The target is a DUF982 domain-containing protein from an unclassified Rhizobium.

Target sequence: MDKNYWPDPVALKLPELGIRTVENTYDAAAYLMEEWPVDHGEAYDRALRMCLLSIRGKKQPATARRAFIDAANEAHIHIKLAA

Starting antibody Fv, numbered sequentially along each chain: VH: EVQLVESGGGLIQPGGSLRLSCAASGFTVSSYFMSWVRQAPGKGLEWVSVIHISGTIYYADSVKGRFTISRDNSKNTLYLQMSSLRAEDTAVYYCARRIKLSLAYWGQGTMVTVSS VL: DIQMTQSPFTLSASVGDRVTITCRASQSIDKFLNWYQQKPGKAPKLLIYATSRLHSGVPSRFSGSESGTDFTLTISSLQPEDFATYYCQQSLEYPSTFGQGTKVEIK

Co-folded model of the target and the binder:
Amino acid sequence: MDKNYWPDPVALKLPELGIRTVENTYDAAAYLMEEWPVDHGEAYDRALRMCLLSIRGKKQPATARRAFIDAANEAHIHIKLAA
Amino acid sequence: EVQLVESGGGLIQPGGSLRLSCAASGFTVSSYFMSWVRQAPGKGLEWVSVIHISGTIYYADSVKGRFTISRDNSKNTLYLQMSSLRAEDTAVYYCARRIKLSLAYWGQGTMVTVSS
Amino acid sequence: DIQMTQSPFTLSASVGDRVTITCRASQSIDKFLNWYQQKPGKAPKLLIYATSRLHSGVPSRFSGSESGTDFTLTISSLQPEDFATYYCQQSLEYPSTFGQGTKVEIK
């Protein structure tokens, strides 16, 4: 559980939910699957893959976090990274 | 409403060529990963090819070098150019749209028969 | 390449039965497993993606689960419209691969 933690959280503004802070890969995967404004895209597909692989210990949490940020940018979601 | 309509199937001799078309409506083909999947009569499903949004392409080993996937954005159409056809290529060919790492939308299929 | 082995190849069941179909991956595929239903003369229809997520409009009697590389599709109470062939598919790596199929027939 804690090995999927993101020391540098990602804050994003979701169209339906408003501002959310993402602190781990499990929550990121859940947002991509259930609360994302699109269901396709090159970065979106990679983000789902990296999150699921990270949850299974095949990829580092940082890889999943980077892919998630790229998916947010692709979907035109406003994000704020930790300083 | 999302629709996918395959066409261009038929009877062809071994060694022949055929181009399949998949006309899409309700969405833009270039905005999705698009796949071809085939099914030999009485057999299971076999993935054939995918074209990514970026244009990156992958093929099953059984068709590499003989089949070419492409798309024409002005006609909103996906293609499968088949050449050097063999009897084992006989199948119904489906096009499918990928979302959330799965093939959620399929066309009705078009039959290709490769026979002497 | 990742091979997907389904069992059984054919299953006879009655309306109301609990039906279980198994799919084994030759390597770890994480949660990249989809289930499809196909009726004769029709295109496949997505039932479950990411191992356990129901596709929109799929009845809740369908469920998916996994243990290691063994994946299970369960129909809790078989209905007349569920007599069909079911396929698993791994989507982790190219080439994407399907299981051989499981035909669910009326007993």

All structures and binding effects here are computed, not measured, and may be mistaken.

## Variant 1

The changes are heavy-chain F33L / light-chain Y49H. Phe33, in CDR-H1, rests against the target's Glu42 and Asp45, while framework Tyr49 grazes target Met33. The variant scores far below the starting design. No reliable bound structure emerges, so the loss cannot be traced to either change.

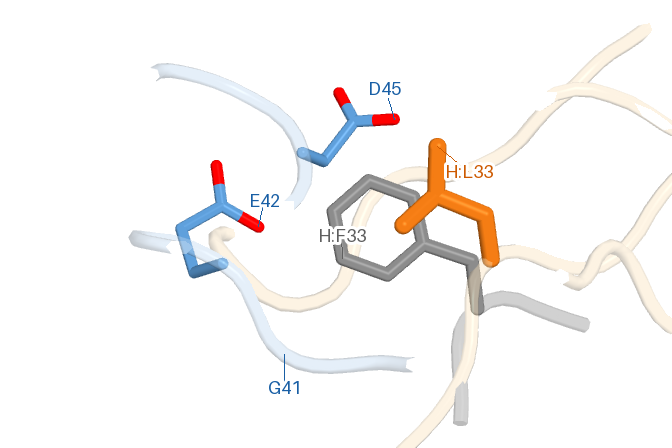
Heavy-chain F33L, with the old side chain in gray, the new one in orange, and target Gly41, Glu42 and Asp45 in blue. The close-ups each come from a single predicted structure, whose polar contacts are dashed; the text follows the consensus of the predictions, so the two can differ.

## Variant 2

Heavy-chain S31D/F33Y puts an acid where Ser31 brushes target His40 and adds a hydroxyl to the ring lying on target Glu42 and Asp45. The pair is expected to hurt badly. The complex cannot be placed with confidence; either the extra charge or the longer ring might fit poorly beside this acidic patch.

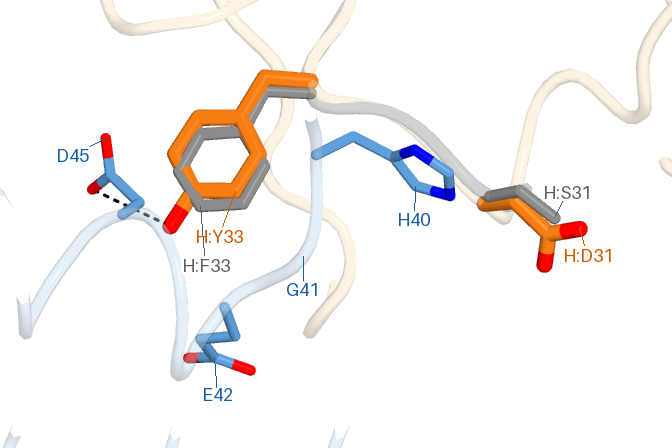
Heavy-chain S31D/F33Y beside target His40, Gly41, Glu42 and Asp45.

## Variant 3

This variant combines heavy-chain K100T / light-chain S91V. Lys100, in CDR-H3, lies against target Asp39 and Tyr44 and hydrogen-bonds to the backbones of Met33 and Asp39. In CDR-L3, the Ser91 backbone bonds to target Arg49. The changes are predicted to be very harmful, leaving no dependable binding mode. Threonine probably lacks the reach to get to Met33, though the valine may contribute too.

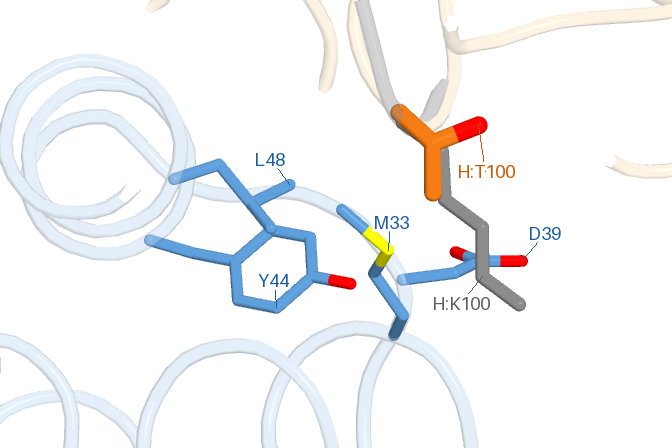
Heavy-chain K100T, overlaid on the earlier design's pose, with target Met33, Asp39, Tyr44 and Leu48.

## Variant 4

Heavy-chain I99M/K100Q replaces two CDR-H3 neighbours that both touch target Asp39, the lysine also reaching Met33 and Tyr44. The result scores far below the running best, and its placement is uncertain. Glutamine can donate hydrogen bonds but is shorter and uncharged, which may matter here, although the methionine's effect cannot be separated out.

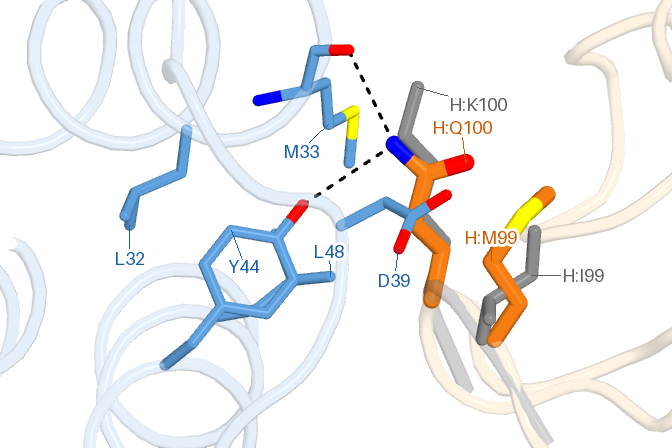
Heavy-chain I99M/K100Q near target Met33, Asp39 and Tyr44.

## Variant 5

Light-chain S28N/Y49N alters two glancing contacts, Ser28 of CDR-L1 with target Lys58 and Tyr49 with target Met33. The changes are predicted to be harmless but bring no gain, and are not kept. Each asparagine skims the same neighbour as before, suggesting that neither position contributes much. Light-chain Lys31 now sits near the similarly charged target Arg56.

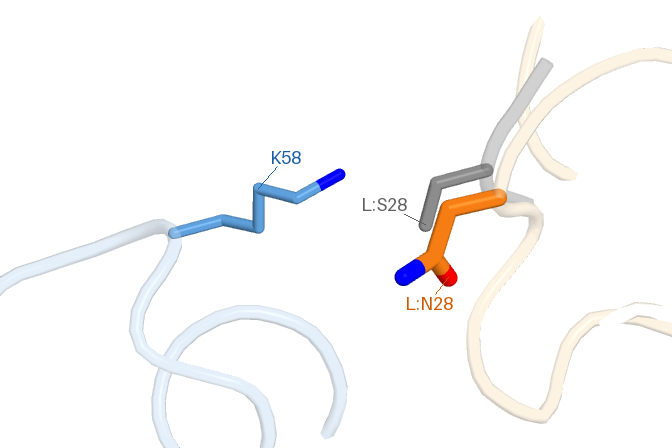
Light-chain S28N next to target Lys58.

## Variant 6

Heavy-chain S31D / light-chain K31Y changes the first CDR of each chain. Ser31 only brushes target His40, whereas Lys31 leans on target Leu52. The variant scores far above the starting design and becomes the running best, with both changes carried forward.

Tyr31 lies across target Leu52, Ile55 and Arg56 and hydrogen-bonds to Arg56, while Asp31 makes only faint contact with target His40 and Gly41. Elsewhere, heavy-chain Tyr32 gains a hydrogen bond to target His40, light-chain Asp30 gains a salt bridge to target Lys58, and heavy-chain His52 loses its bond to target Glu42. The tyrosine plausibly covers more hydrophobic helix surface while removing a positive charge near Arg56, but its share of the gain is not isolated. Since S31D is tolerated here, F33Y becomes the likelier cause of the loss in variant 2.

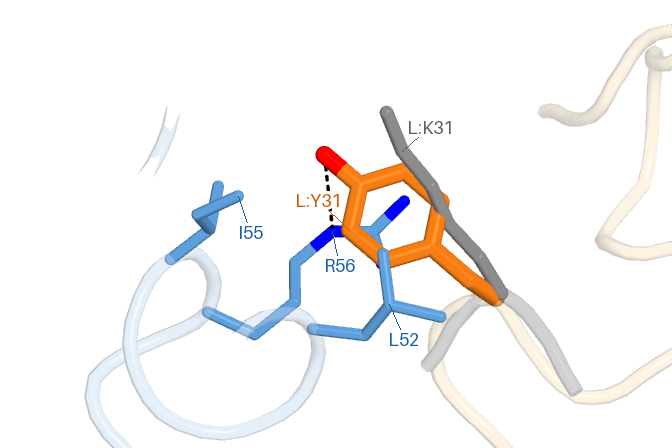
Light-chain K31Y with target Leu52, Ile55 and Arg56.

## Variant 7

Next comes heavy-chain I99V / light-chain Y31W. Ile99 touches target Asp39, and Tyr31 covers target Leu52, Ile55 and Arg56. Together the changes are expected to hurt a great deal. Both new residues keep those neighbours, but tryptophan makes no hydrogen bond to Arg56. That loss may matter, as may the smaller valine, yet the contacts hardly explain so large a drop.

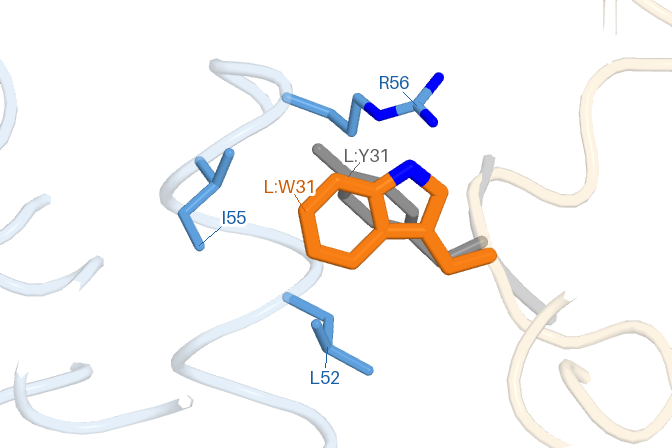
Light-chain Y31W with target Leu52, Ile55 and Arg56.

## Variant 8

Heavy-chain I99A/K100Y trims the isoleucine resting on target Asp39 and puts a ring in place of the lysine that bonds to the target's Met33 backbone. This is predicted to be severely harmful. No trustworthy complex results, so lost packing and an ill-fitting ring both remain possible causes.

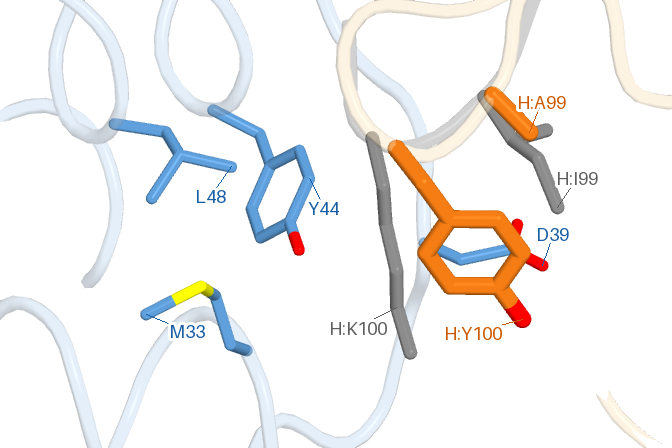
Heavy-chain I99A/K100Y, overlaid on the earlier design's pose, with target Met33, Asp39, Tyr44 and Leu48.

## Variant 9

In heavy-chain L101G / light-chain Y31L, both original residues lie on helical target surface, Leu101 of CDR-H3 on Leu48 and Arg49, and Tyr31 on Leu52, Ile55 and Arg56. The variant scores far below the running best and has no well-defined bound position. Glycine removes a hydrophobic side chain and leucine lacks tyrosine's hydroxyl, so both sites may suffer.

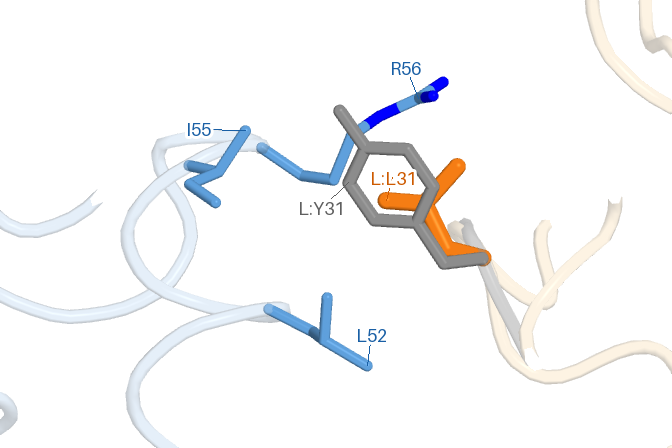
Light-chain Y31L beside target Leu52, Ile55 and Arg56.

## Variant 10

Heavy-chain F33Y / light-chain Y31D changes the ring on target Glu42 and Asp45 along with the ring on target Leu52, Ile55 and Arg56. The combination is expected to hurt greatly, and the binding geometry is unresolved. Aspartate could in principle pair with Arg56 but would cover the hydrophobic residues poorly, and F33Y is already suspect.

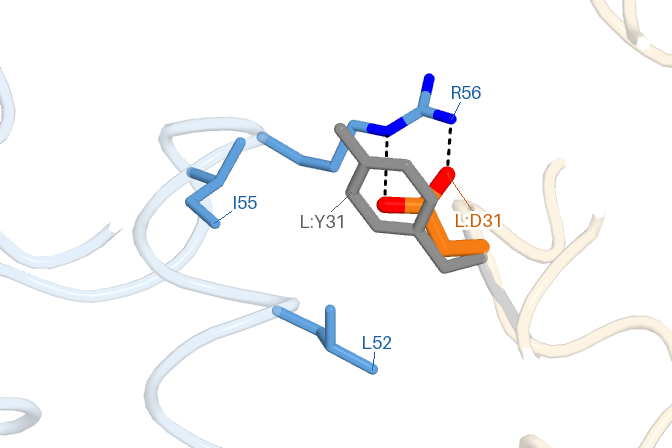
Light-chain Y31D beside target Leu52, Ile55 and Arg56.

## Variant 11

Light-chain F32M/S91N replaces Phe32, which sits on target Arg49, Leu52 and Leu53, and Ser91, whose backbone bonds to Arg49. It scores below the running best. Methionine touches the same residues and the backbone bond survives, so the contacts offer no clear explanation. A flexible chain may simply fill this space less well than a flat ring.

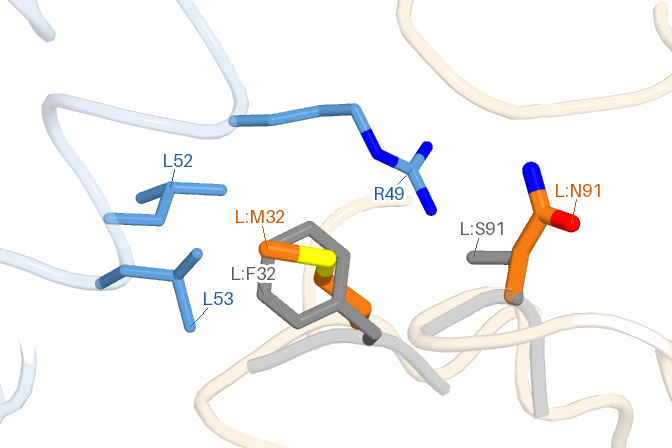
Light-chain F32M/S91N with target Arg49, Leu52 and Leu53.

## Variant 12

Heavy-chain D31Q/F33N swaps Asp31, at the fringe of target His40 and Gly41, and Phe33, against target Glu42 and Asp45. The pair is predicted to be harmful. Gln31 stays peripheral, and Asn33 trades the ring's packing for a hydrogen bond to Asp45. Heavy-chain Ile53, Lys100 and Leu101 pick up contacts, but light-chain Ser91 loses its bond to target Arg49. The new polar contact may only partly make up for the ring.

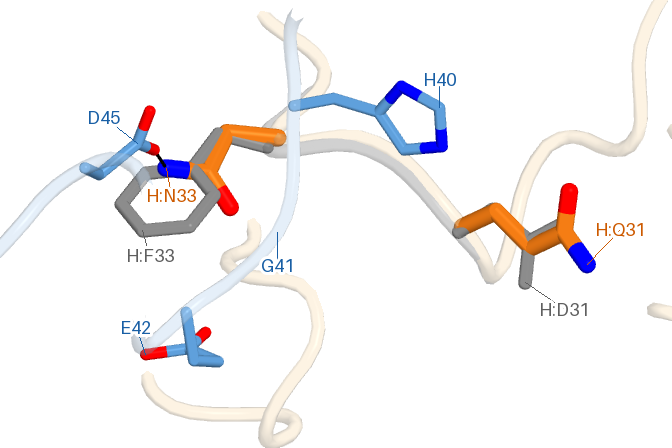
Heavy-chain D31Q/F33N near target His40, Gly41, Glu42 and Asp45.

## Variant 13

Heavy-chain F33L / light-chain S91R removes the ring from target Glu42 and Asp45 and enlarges the serine whose backbone bonds to target Arg49. The variant scores far below the running best, with no credible docked structure. A bulky positive residue near Arg49 could be repelled, and F33L also featured in the large loss of variant 1.

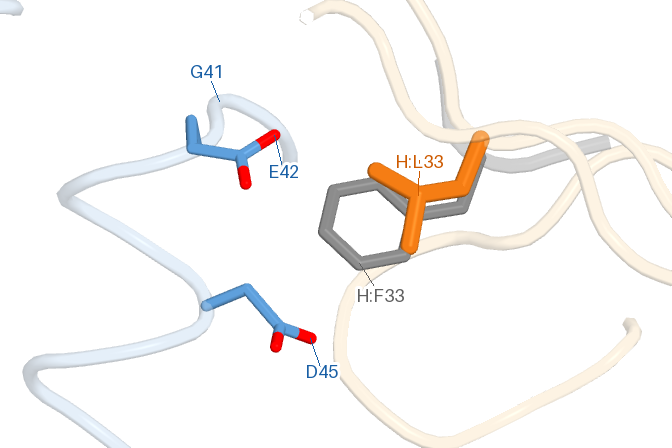
Heavy-chain F33L, overlaid on the earlier design's pose, with target Gly41, Glu42 and Asp45.

## Variant 14

The changes are heavy-chain I53S / light-chain E93D. Ile53, in CDR-H2, rests on target Gly41, and Glu93, in CDR-L3, just reaches target Arg49. The pair is expected to help, and both changes enter the running best.

Ser53 hydrogen-bonds to target Glu42, while Asp93 has no lasting target contact. Heavy-chain Ser54 also settles against Glu42, and heavy-chain Lys100 regains its backbone bond to target Asp39. A small hydroxyl donor probably suits the glutamate better than a hydrophobic branch does, though neither change is tested alone.

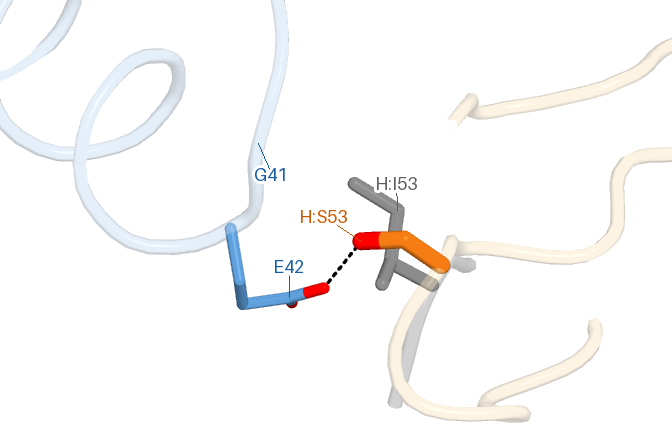
Heavy-chain I53S beside target Gly41 and Glu42.

## Variant 15

Heavy-chain R98Q/K100V neutralizes two CDR-H3 residues. Arg98 forms a salt bridge with target Asp45 while lying near the positive Arg49, and Lys100 engages target Met33, Asp39 and Tyr44. The changes are predicted to be highly harmful. No reliable complex remains, consistent with this acidic surface favoring long, positive side chains.

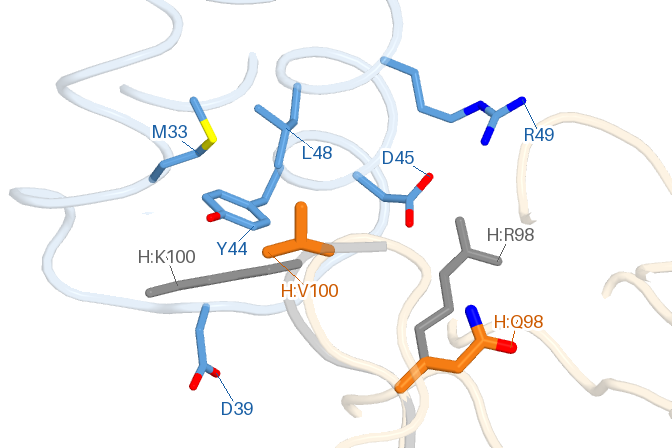
Heavy-chain R98Q/K100V, overlaid on the earlier design's pose, with target Met33, Asp39, Tyr44, Asp45 and Arg49.

## The final design

Variant 14 is the best overall and scores far above the start. It carries heavy-chain S31D/I53S and light-chain K31Y/E93D, and its interface is predicted with confidence.

Final sequence: VH: EVQLVESGGGLIQPGGSLRLSCAASGFTVSDYFMSWVRQAPGKGLEWVSVIHSSGTIYYADSVKGRFTISRDNSKNTLYLQMSSLRAEDTAVYYCARRIKLSLAYWGQGTMVTVSS VL: DIQMTQSPFTLSASVGDRVTITCRASQSIDYFLNWYQQKPGKAPKLLIYATSRLHSGVPSRFSGSESGTDFTLTISSLQPEDFATYYCQQSLDYPSTFGQGTKVEIK

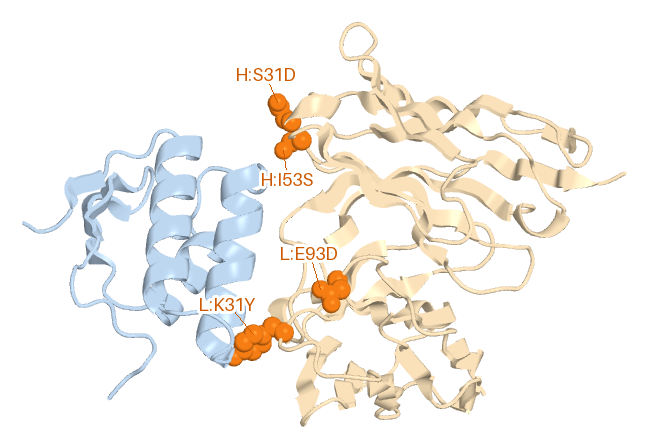
The whole final complex, with the target in pale blue, the binder in pale orange and side chains that differ from the start as orange spheres.

## What the target wants

Around the target's acidic Asp39, Glu42 and Asp45, the predictions favor a heavy chain with long, positive Arg98 and Lys100 and small hydrogen-bonding Ser53 and Ser54. Heavy-chain Phe33, Ile99 and Leu101 supply hydrophobic packing, and Tyr32 bonds to target His40.

Along the helix from target Arg49 to Arg56, they favor light-chain aromatics: Phe32 for packing, and Tyr31 for both packing and a hydrogen bond. Light-chain Asp30 and Glu66 meet target Arg56 with opposite charge, Asp30 also reaches Lys58, and light-chain Arg53 pairs with target Glu34. Light-chain positions 28 and 49 appear more tolerant.

The predictions argue most consistently against replacing heavy-chain Phe33 or Lys100, or light-chain Tyr31 or the small Ser91. Every variant that does so scores below its running best, though changes always come in pairs, so each single-residue preference remains an inference.